Reading an antibody interface with an Opitutae nucleotidyltransferase

The starting design is an antibody Fv whose two chains sit against a nucleotidyltransferase from Opitutae.

Target: MLPPLTEQQIESACREFSVRQLYAFGSIATGKATPQSDVDLLVEFERDGFEGAFEQFMGFKERMEIILNRPVDLVTAKRFRNPYFQQAVEEEKKLIYAA

Starting design: VH: EVQLQESGPSLVKPSQTLSLTCSVTGDTKNVYLFSWIRKFPGNKLEYMGYIGLFDLTYYHPSLKSRISITRDTSKNQHYLQLSSVTTEDTATYYCANVYGDYWGEGTLVTVSA VL: DIVLTQSPATLSVTPGDSVSLSCRASQSVGDYLHWYQQKSHESPRLLIKYASTLLSGIPSRFSGSGSGTDFTLSINSVETEDFGMYFCQQRFTDLSTFGGGTKLEIK

Predicted starting complex, target first:
């Protein structure tokens, strides 16, 4: 009944891991995804309410891989060092959760 | 910053297909998980359905045989088609993101002979 | 379908009064319950998400409470711009539903 990718499971995970905003980019955001495509996600976490940046990042990535049943390439905006790549992501990203 | 605008016919005859377009301008990134909602005379709201990741859709069960929600990301447009309309489909139709923080202005569609 | 029952259907008040609007769900929706205001000739406006989280830009006189099946929207000291319809919405299941609404009107 539910699609393999459900809004409710994503919402629940984002709330659990203190996500402020979550975006899709890459092939999903452009409509070119295949069953074999990785899911490219850009996350911004809230500052408070979670114990460690590593556990938060990796825990959320692993949870999203379970929900989406495929590999997730998870990035944060603070880890962009290439302005060209950052601009490309900004132009194609699509919001999938906001707190 | 982001604007949603519904467009399409305001009058449709029974048995025809109602086709509406939602055009998104401004910061279009914020309207990707997309819904259609309608408001009947008498102030009753009905969530018609949504389109999510991978263009997967979920529709209200009472509409499932007649509804189609699609999108064209290159045009920043989302579409509603509702076939075999009757006078009971007379409503104001809204497009919105699924979280409800961005709504179009709404368009009244009257179904009448 | 999860049925949301809002009460009262109409609430007549004088500006300055404090009011509470009820939304009851036919089964638990956790805190996946959201409140909207709709004034005449306008689109719905989201006020509160997840039962109690006030959206940015919404006056602090609005607040929400509840979880599970019983939810309340409170307006402390109603102002003239607050009159209109108020709807609750659940997004707990993949079929979202709205309540029937409460009309807040001037006495």
């Amino acid at each position: 009944m539910l699609p393999p990718l459900t809004e409710q499971q994503i919402e629940s995970a984002c709330r659990e891991f203190s996500v402020r905003q979550l975006y899709a980019f890459g092939s999903i955001a452009t409509g070119k995804a295949t069953p074999q495509s990785d899911v490219d996600l850009l996350v911004e976490f809230e500052r408070d309410g979670f114990e460690g940046a590593f556990e938060q990042f990796m825990g959320f990535k692993e949870r999203m891989e379970i929900i989406l049943n495929r590999p997730v390439d998870l990035v944060t905006a603070k880890r962009f060092r290439n302005p060209y790549f950052q601009q490309a992501v900004e132009e194609e990203k699509k919001l999938i959760y906001a707190a | 910053e982001v604007q949603l605008q519904e467009s399409g016919p305001s009058l449709v005859k029974p048995s025809q297909t109602l086709s509406l377009t939602c055009s998104v301008t401004g910061d279009t990134k914020n309207v990707y998980l997309f819904s259609w909602i309608r408001k009947f005379p008498g102030n009753k709201l009905e969530y018609m359905g949504y389109i999510g990741l991978f263009d997967l859709t979920y529709y209200h069960p009472s509409l499932k045989s007649r509804i189609s929600i699609t999108r064209d990301t290159s045009k920043n447009q989302h579409y509603l088609q509702l076939s075999s309309v009757t006078t009971e489909d007379t409503a104001t139709y809204y497009c919105a993101n699924v979280y409800g923080d961005y709504w179009g202005e709404g368009t009244l569609v009257t179904v009448s002979a | 379908d999860i049925v949301l029952t809002q009460s009262p259907a109409t609430l007549s008040v004088t500006p300055g009064d404090s009011v509470s609007l009820s939304c009851r769900a036919s089964q638990s929706v956790g805190d996946y319950l959201h409140w909207y205001q709709q004034k005449s000739h306008e689109s719905p406006r989201l006020l509160i998400k997840y039962a109690s989280t006030l959206l940015s830009g919404i006056p602090s006189r609005f607040s929400g409470s509840g979880s599970g099946t019983d939810f309340t929207l409170s307006i402390n000291s109603v102002e003239t711009e607050d009159f209109g319809m108020y709807f609750c919405q659940q997004r707990f299941t993949d079929l979202s539903t709205f309540g029937g609404g409460t009309k807040l009107e001037i006495k």

Residues are numbered sequentially along each chain, not by an antibody convention. All structures and binding outcomes here are computed, and none is measured.

Heavy-chain Lys29, Tyr32, Leu33, Leu53 and Tyr99 gather around the target's Lys93 to Tyr97 stretch, while heavy-chain Phe54 rests on target Ile28, Val39 and Arg70. Light-chain Arg91 and Asp31 form salt bridges with the target's helical Glu11 and Arg15, respectively. Each mutant is compared with the parent, the best design so far, and its edit is kept only if it improves on that parent.

Q: Heavy-chain Tyr32, in CDR-H1, hydrogen-bonds to the target's Ile28 backbone and packs against its Lys94. What is the predicted binding consequence of valine in place of Tyr32?

A: Decline, and a steep one. The mutant has no reliable pose. Valine lacks the ring and hydroxyl, and probably cannot reach both partners.

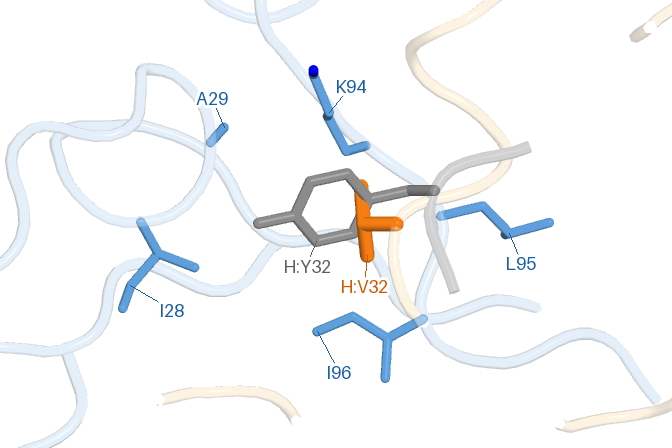
Valine in place of heavy-chain Tyr32 near target Ile28 and Lys94, with the old side chain gray, the new one orange and target residues blue. Dashes in these pictures mark polar contacts in a single prediction; some don't hold up in repeat predictions, and the text doesn't count them.

Q: Heavy-chain Lys29, in CDR-H1, lies against target Lys93 and pairs backbone to backbone with target Leu95. Is complex formation favoured or disfavoured by histidine in place of Lys29?

A: Neither; predicted binding is about the same. Histidine keeps the backbone pairing, touches target Glu91 and hydrogen-bonds to the target's Lys93 backbone. The preserved pairing may matter more than lysine's charge.

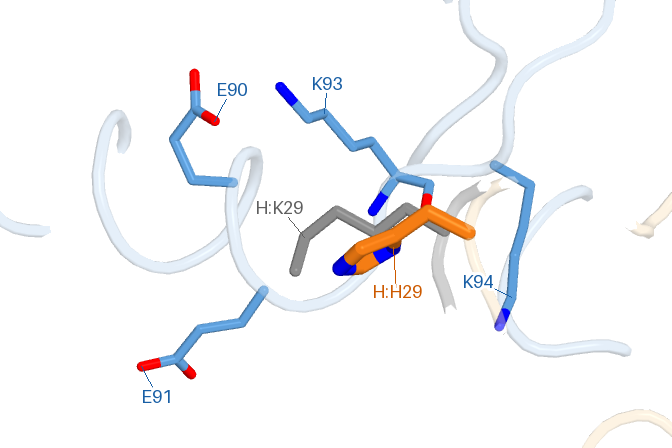
Histidine in place of heavy-chain Lys29, with target Glu91 and Lys93.

Q: Light-chain Asp94, in CDR-L3, only grazes target Gln8. Is a mutant with isoleucine in place of Asp94 predicted to bind more strongly?

A: No, it appears comparable. Isoleucine meets target Pro4, and heavy-chain Leu33 picks up target Glu7, but the added packing seems to be worth little.

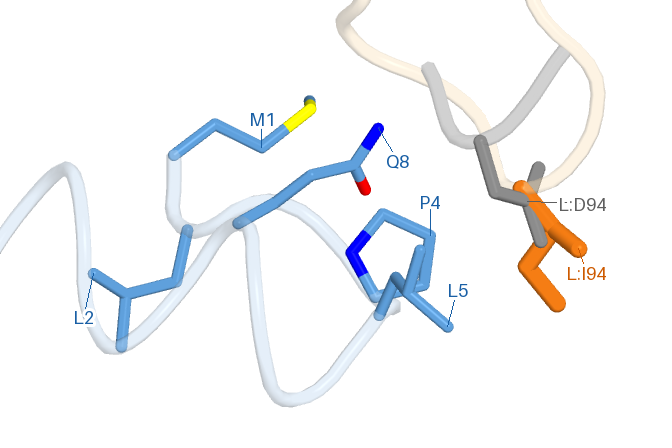
Isoleucine in place of light-chain Asp94, with target Pro4 and Gln8.

Q: Heavy-chain Leu33, in CDR-H1, packs against Ile96 on a target strand. How would phenylalanine in place of Leu33 change engagement?

A: It greatly weakens predicted engagement, leaving no dependable pose. Both residues are hydrophobic, so the rigid ring is probably a poor fit in size or shape.

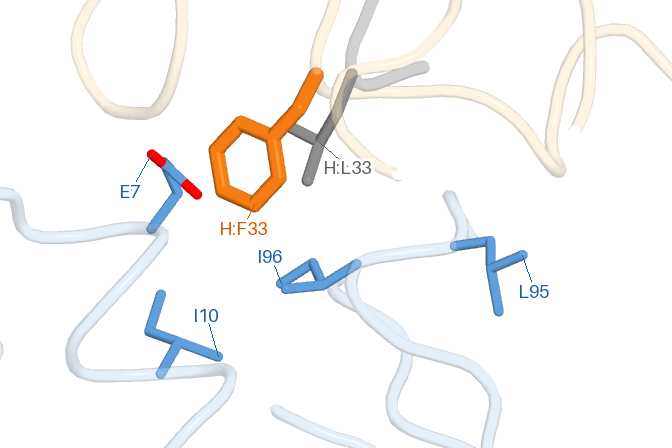
Phenylalanine in place of heavy-chain Leu33, with target Glu7 and Ile96.

Q: Heavy-chain Leu56, in CDR-H2, has no stable contact with the target. Up, down or flat: where does binding go with aspartate in place of Leu56?

A: Down, in the prediction, and the pose becomes uncertain. No lost contact explains this, though a charge may sit poorly near the target's prolines.

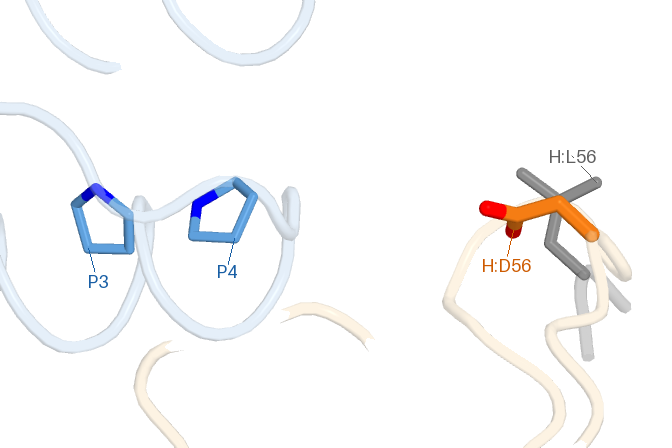
Aspartate in place of heavy-chain Leu56, with target Pro3 and Pro4.

Q: Heavy-chain Phe34, in CDR-H1, makes no lasting target contact. Which way does affinity move with leucine in place of Phe34?

A: Upward, as modelled, and this mutant becomes the parent. Leucine also stays clear of the target, but heavy-chain Lys29 gains packing on target Tyr23, and light-chain Tyr50 on target Glu11. The effect is presumably indirect, perhaps through how the loop settles.

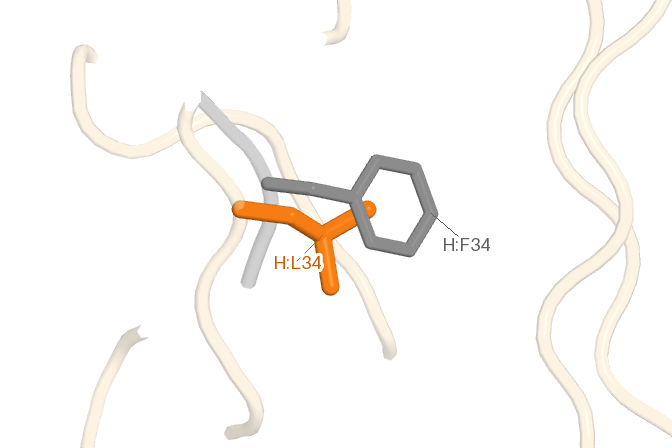
Leucine in place of heavy-chain Phe34, with no target residue close enough to draw.

Q: Light-chain Asp31, in CDR-L1, forms a salt bridge with target Arg15. What verdict describes the expected effect on binding of asparagine in place of Asp31?

A: Decline. The predicted loss is large, with no trustworthy pose. Asparagine is similar in size but neutral, which suggests that the charge is what counts.

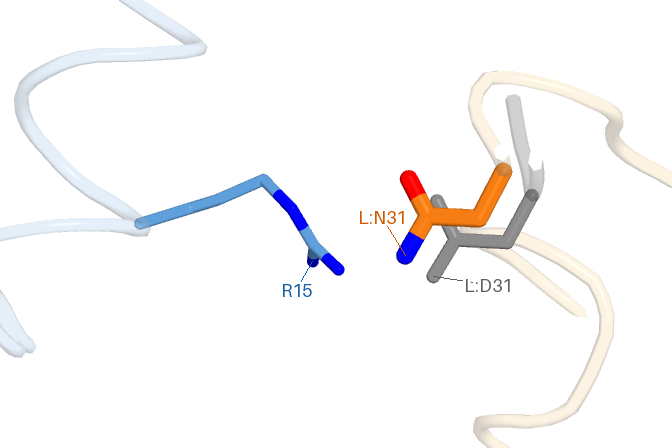
Asparagine in place of light-chain Asp31, with target Arg15.

Q: Heavy-chain Leu53, in CDR-H2, packs against target Ile96, and its backbone hydrogen-bonds to target Glu7. Does glutamate in place of Leu53 favour or disfavour the complex?

A: It strongly disfavours it in the model, which finds no convincing pose. A carboxylate probably suits neither the hydrophobic patch nor the nearby acid.

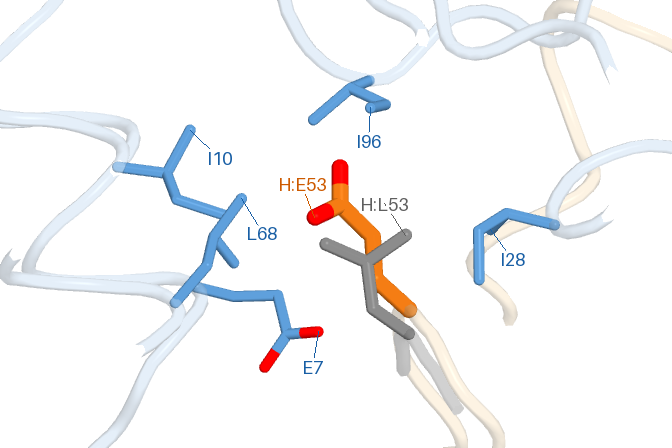
Glutamate in place of heavy-chain Leu53, laid onto the parent's pose, with target Glu7, Ile28 and Ile96.

Q: Heavy-chain Tyr32 still spans the target's Ile28 backbone and Lys94. Is glutamate in place of Tyr32 predicted to give stronger binding?

A: No, it appears far weaker, with no settled pose. Glutamate could in principle pair with the lysine, but like valine it lacks the ring and hydroxyl that this site seems to need.

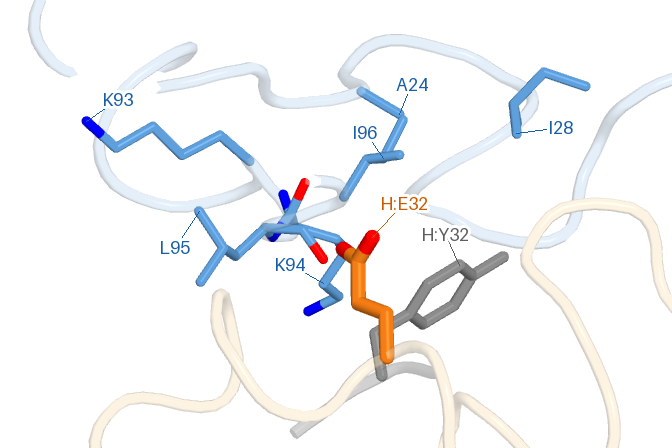
Glutamate in place of heavy-chain Tyr32, laid onto the parent's pose, with target Ile28 and Lys94.

Q: Light-chain Asp94 now rests on target Leu5. What does threonine in place of Asp94 do to engagement?

A: It leaves predicted engagement about unchanged. Threonine rests on the same leucine. As with isoleucine, removing the charge seems to make little difference.

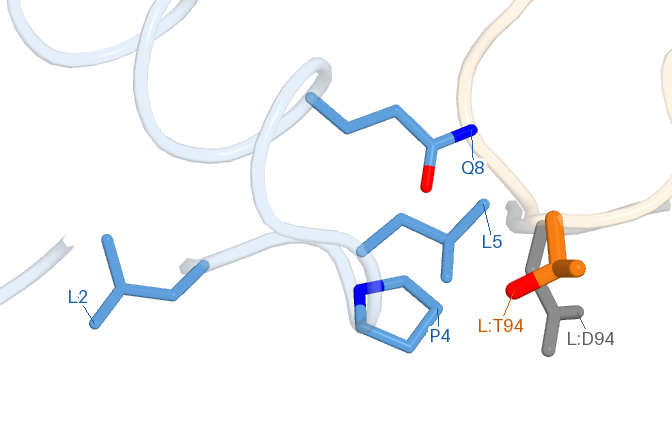
Threonine in place of light-chain Asp94, with target Leu5 and Gln8.

Q: Heavy-chain Leu33 still sits against target Ile96. Does glutamate in place of Leu33 send binding up, down or flat?

A: Sharply down, by prediction, and no pose can be trusted. Burying a charge against isoleucine is probably costly. Taken with phenylalanine, this suggests a need for a medium-sized aliphatic side chain.

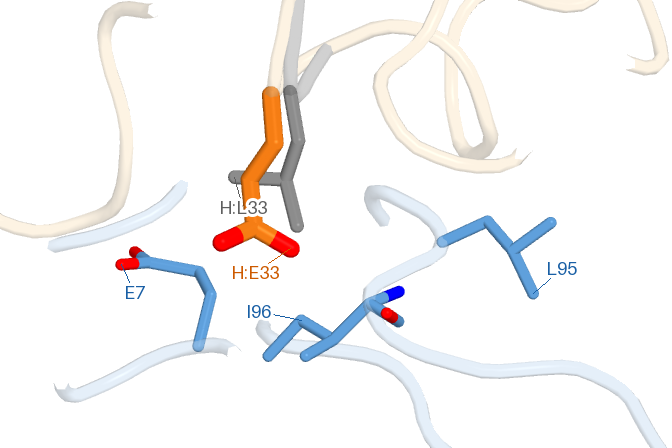
Glutamate in place of heavy-chain Leu33, laid onto the parent's pose, with target Glu7 and Ile96.

Q: Heavy-chain Lys29 now packs against target Tyr23 and Lys93 and keeps its backbone pairing with target Leu95. In which direction does affinity move with tyrosine in place of Lys29?

A: Far downward in the model, with no reliable pose. Histidine is tolerated in the earlier parent, so tyrosine's greater bulk may be disrupting the backbone pairing.

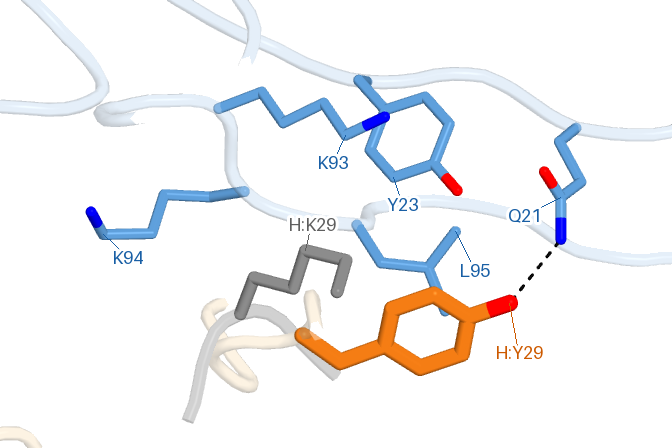
Tyrosine in place of heavy-chain Lys29, with target Tyr23, Lys93 and Leu95.

Q: Light-chain Tyr32, in CDR-L1, packs against target Glu11. How does phenylalanine in place of Tyr32 affect predicted binding?

A: Decline. The ring still meets Glu11, but light-chain Tyr50 loses its packing there. The hydroxyl may help on this polar face of the helix, although the contacts do not show how.

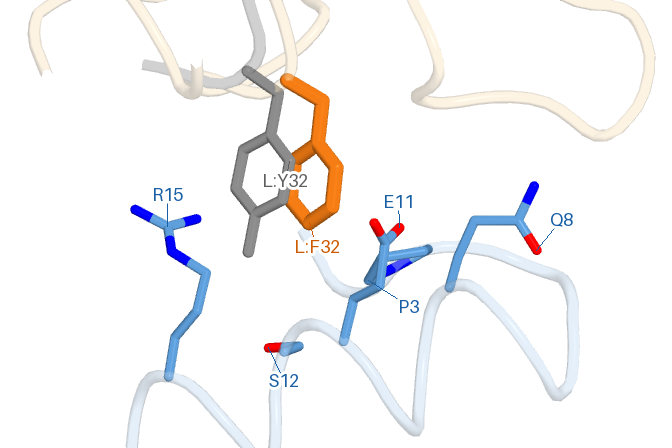
Phenylalanine in place of light-chain Tyr32, with target Glu11, Ser12 and Arg15.

Q: Heavy-chain Tyr99, in CDR-H3, packs against target Glu11, Ile96 and Tyr97 and hydrogen-bonds to the Ile96 backbone. Is the complex favoured or disfavoured by phenylalanine in place of Tyr99?

A: Favoured, the model predicts, and this mutant becomes the parent. Phenylalanine gives up the hydrogen bond and Glu11 to lie along target Leu95, Ile96 and Tyr97. Heavy-chain Phe54 and Leu56 reach target Leu5, and heavy-chain Tyr50 bonds to the target's Glu7 backbone, while light-chain Thr93 loses its bond to target Gln8. A nonpolar ring probably suits this hydrophobic strand better.

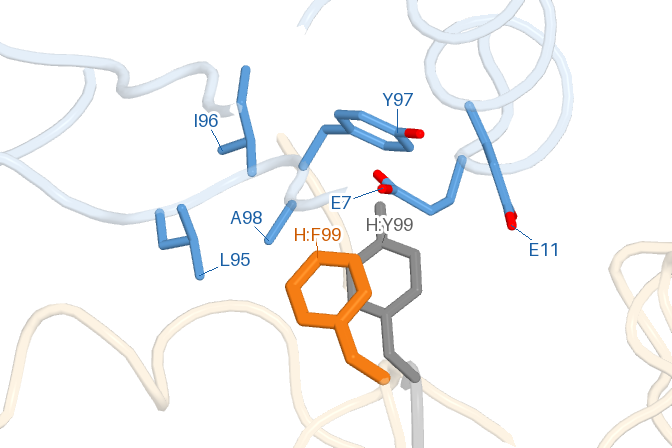
Phenylalanine in place of heavy-chain Tyr99, with target Leu95, Ile96 and Tyr97.

Q: Heavy-chain Leu53 now nestles against target Ile28 and Ile96. Is a mutant with threonine in place of Leu53 expected to bind more strongly?

A: No, it appears to bind more weakly. Threonine touches target Leu5 instead. Heavy-chain Tyr32 picks up target Ile96, and light-chain Asp94 loses a hydrogen bond to target Thr6. Like glutamate, threonine probably offers this patch too little hydrophobic surface.

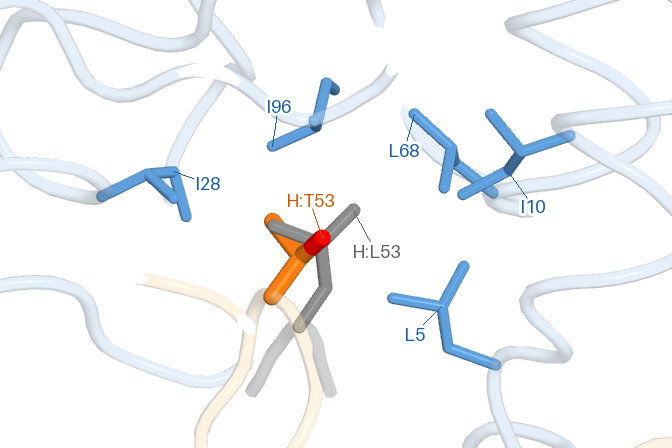
Threonine in place of heavy-chain Leu53, with target Leu5, Ile28 and Ile96.

Q: Light-chain Tyr32 now lies against both Glu11 and Arg15 of the target. How would leucine in place of Tyr32 alter engagement?

A: It weakens modelled engagement. Leucine keeps only Arg15. Neither leucine nor phenylalanine has a hydroxyl, so this charged surface seems to prefer a ring with a polar tip.

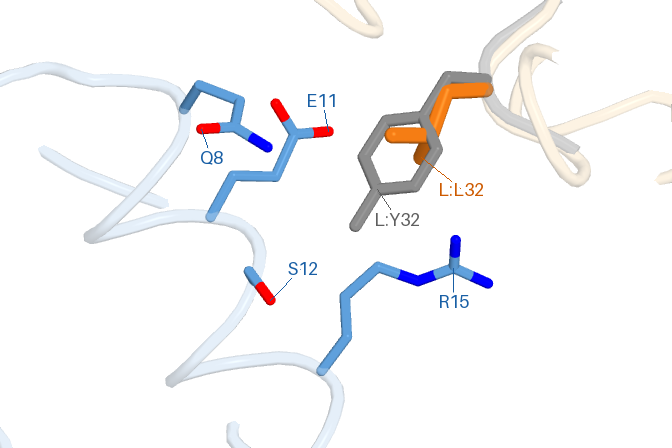
Leucine in place of light-chain Tyr32, with target Glu11 and Arg15.

Q: Light-chain Asp94 now packs against and hydrogen-bonds to target Thr6, and also bonds to the target's Gln8 backbone. Is binding up, down or flat with glycine in place of Asp94?

A: Up, as computed, and the edit is kept. Glycine bonds to target Gln8 through its backbone. Heavy-chain Tyr50 takes over target Leu5 from heavy-chain Phe54 and Leu56, and its hydrogen bond shifts from the backbone to the side chain of target Glu7. The heavy-chain Leu53 backbone also bonds to Glu7. Since isoleucine and threonine bring no gain, glycine's small size or flexibility is a likelier cause than the lost charge.

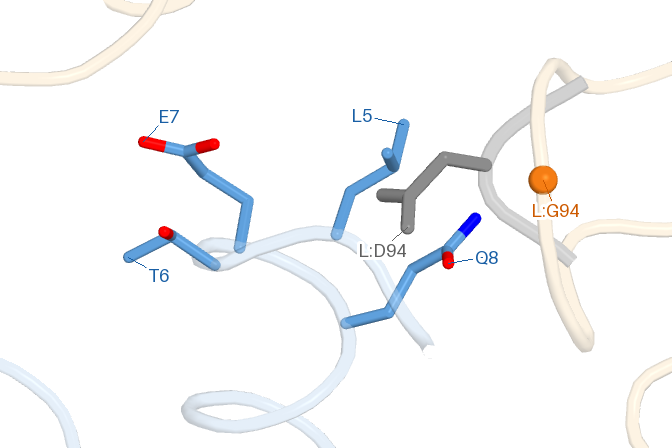
Glycine in place of light-chain Asp94, with target Thr6, Glu7 and Gln8.

The best design carries leucine in place of heavy-chain Phe34, phenylalanine in place of heavy-chain Tyr99 and glycine in place of light-chain Asp94. It is predicted to bind far better than the start, with a confidently modelled interface.

Final design: VH: EVQLQESGPSLVKPSQTLSLTCSVTGDTKNVYLLSWIRKFPGNKLEYMGYIGLFDLTYYHPSLKSRISITRDTSKNQHYLQLSSVTTEDTATYYCANVFGDYWGEGTLVTVSA VL: DIVLTQSPATLSVTPGDSVSLSCRASQSVGDYLHWYQQKSHESPRLLIKYASTLLSGIPSRFSGSGSGTDFTLSINSVETEDFGMYFCQQRFTGLSTFGGGTKLEIK

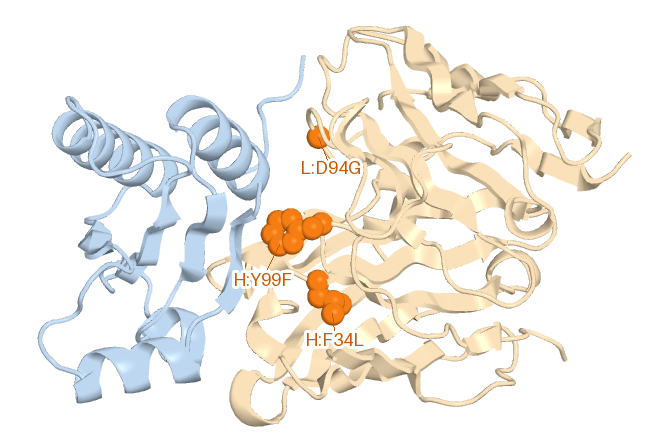
The final complex, with the target pale blue, the binder pale orange and side chains that differ from the start as orange spheres.

Along the target's Lys93 to Tyr97 stretch and neighbouring Ile28, the predictions favour well-fitted, largely hydrophobic heavy-chain residues: leucine at 33 and 53, phenylalanine at 99, and tyrosine at 32 with its hydrogen bond. Heavy-chain position 29 pairs with the target's backbone and accepts lysine or histidine. Away from the target, leucine is preferred to phenylalanine at heavy-chain 34.

On the target helix bearing Glu11 and Arg15, they favour charged and polar light-chain partners: aspartate at 31 and tyrosine at 32, alongside the untested Tyr50 and Arg91. Near target Gln8, glycine does best at light-chain 94.

The predictions argue against acids at heavy-chain 32, 33, 53 and 56, smaller residues at heavy-chain 32 and 53, and bulky rings at heavy-chain 29 and 33. They also argue against removing the charge of light-chain Asp31 or the hydroxyl of light-chain Tyr32.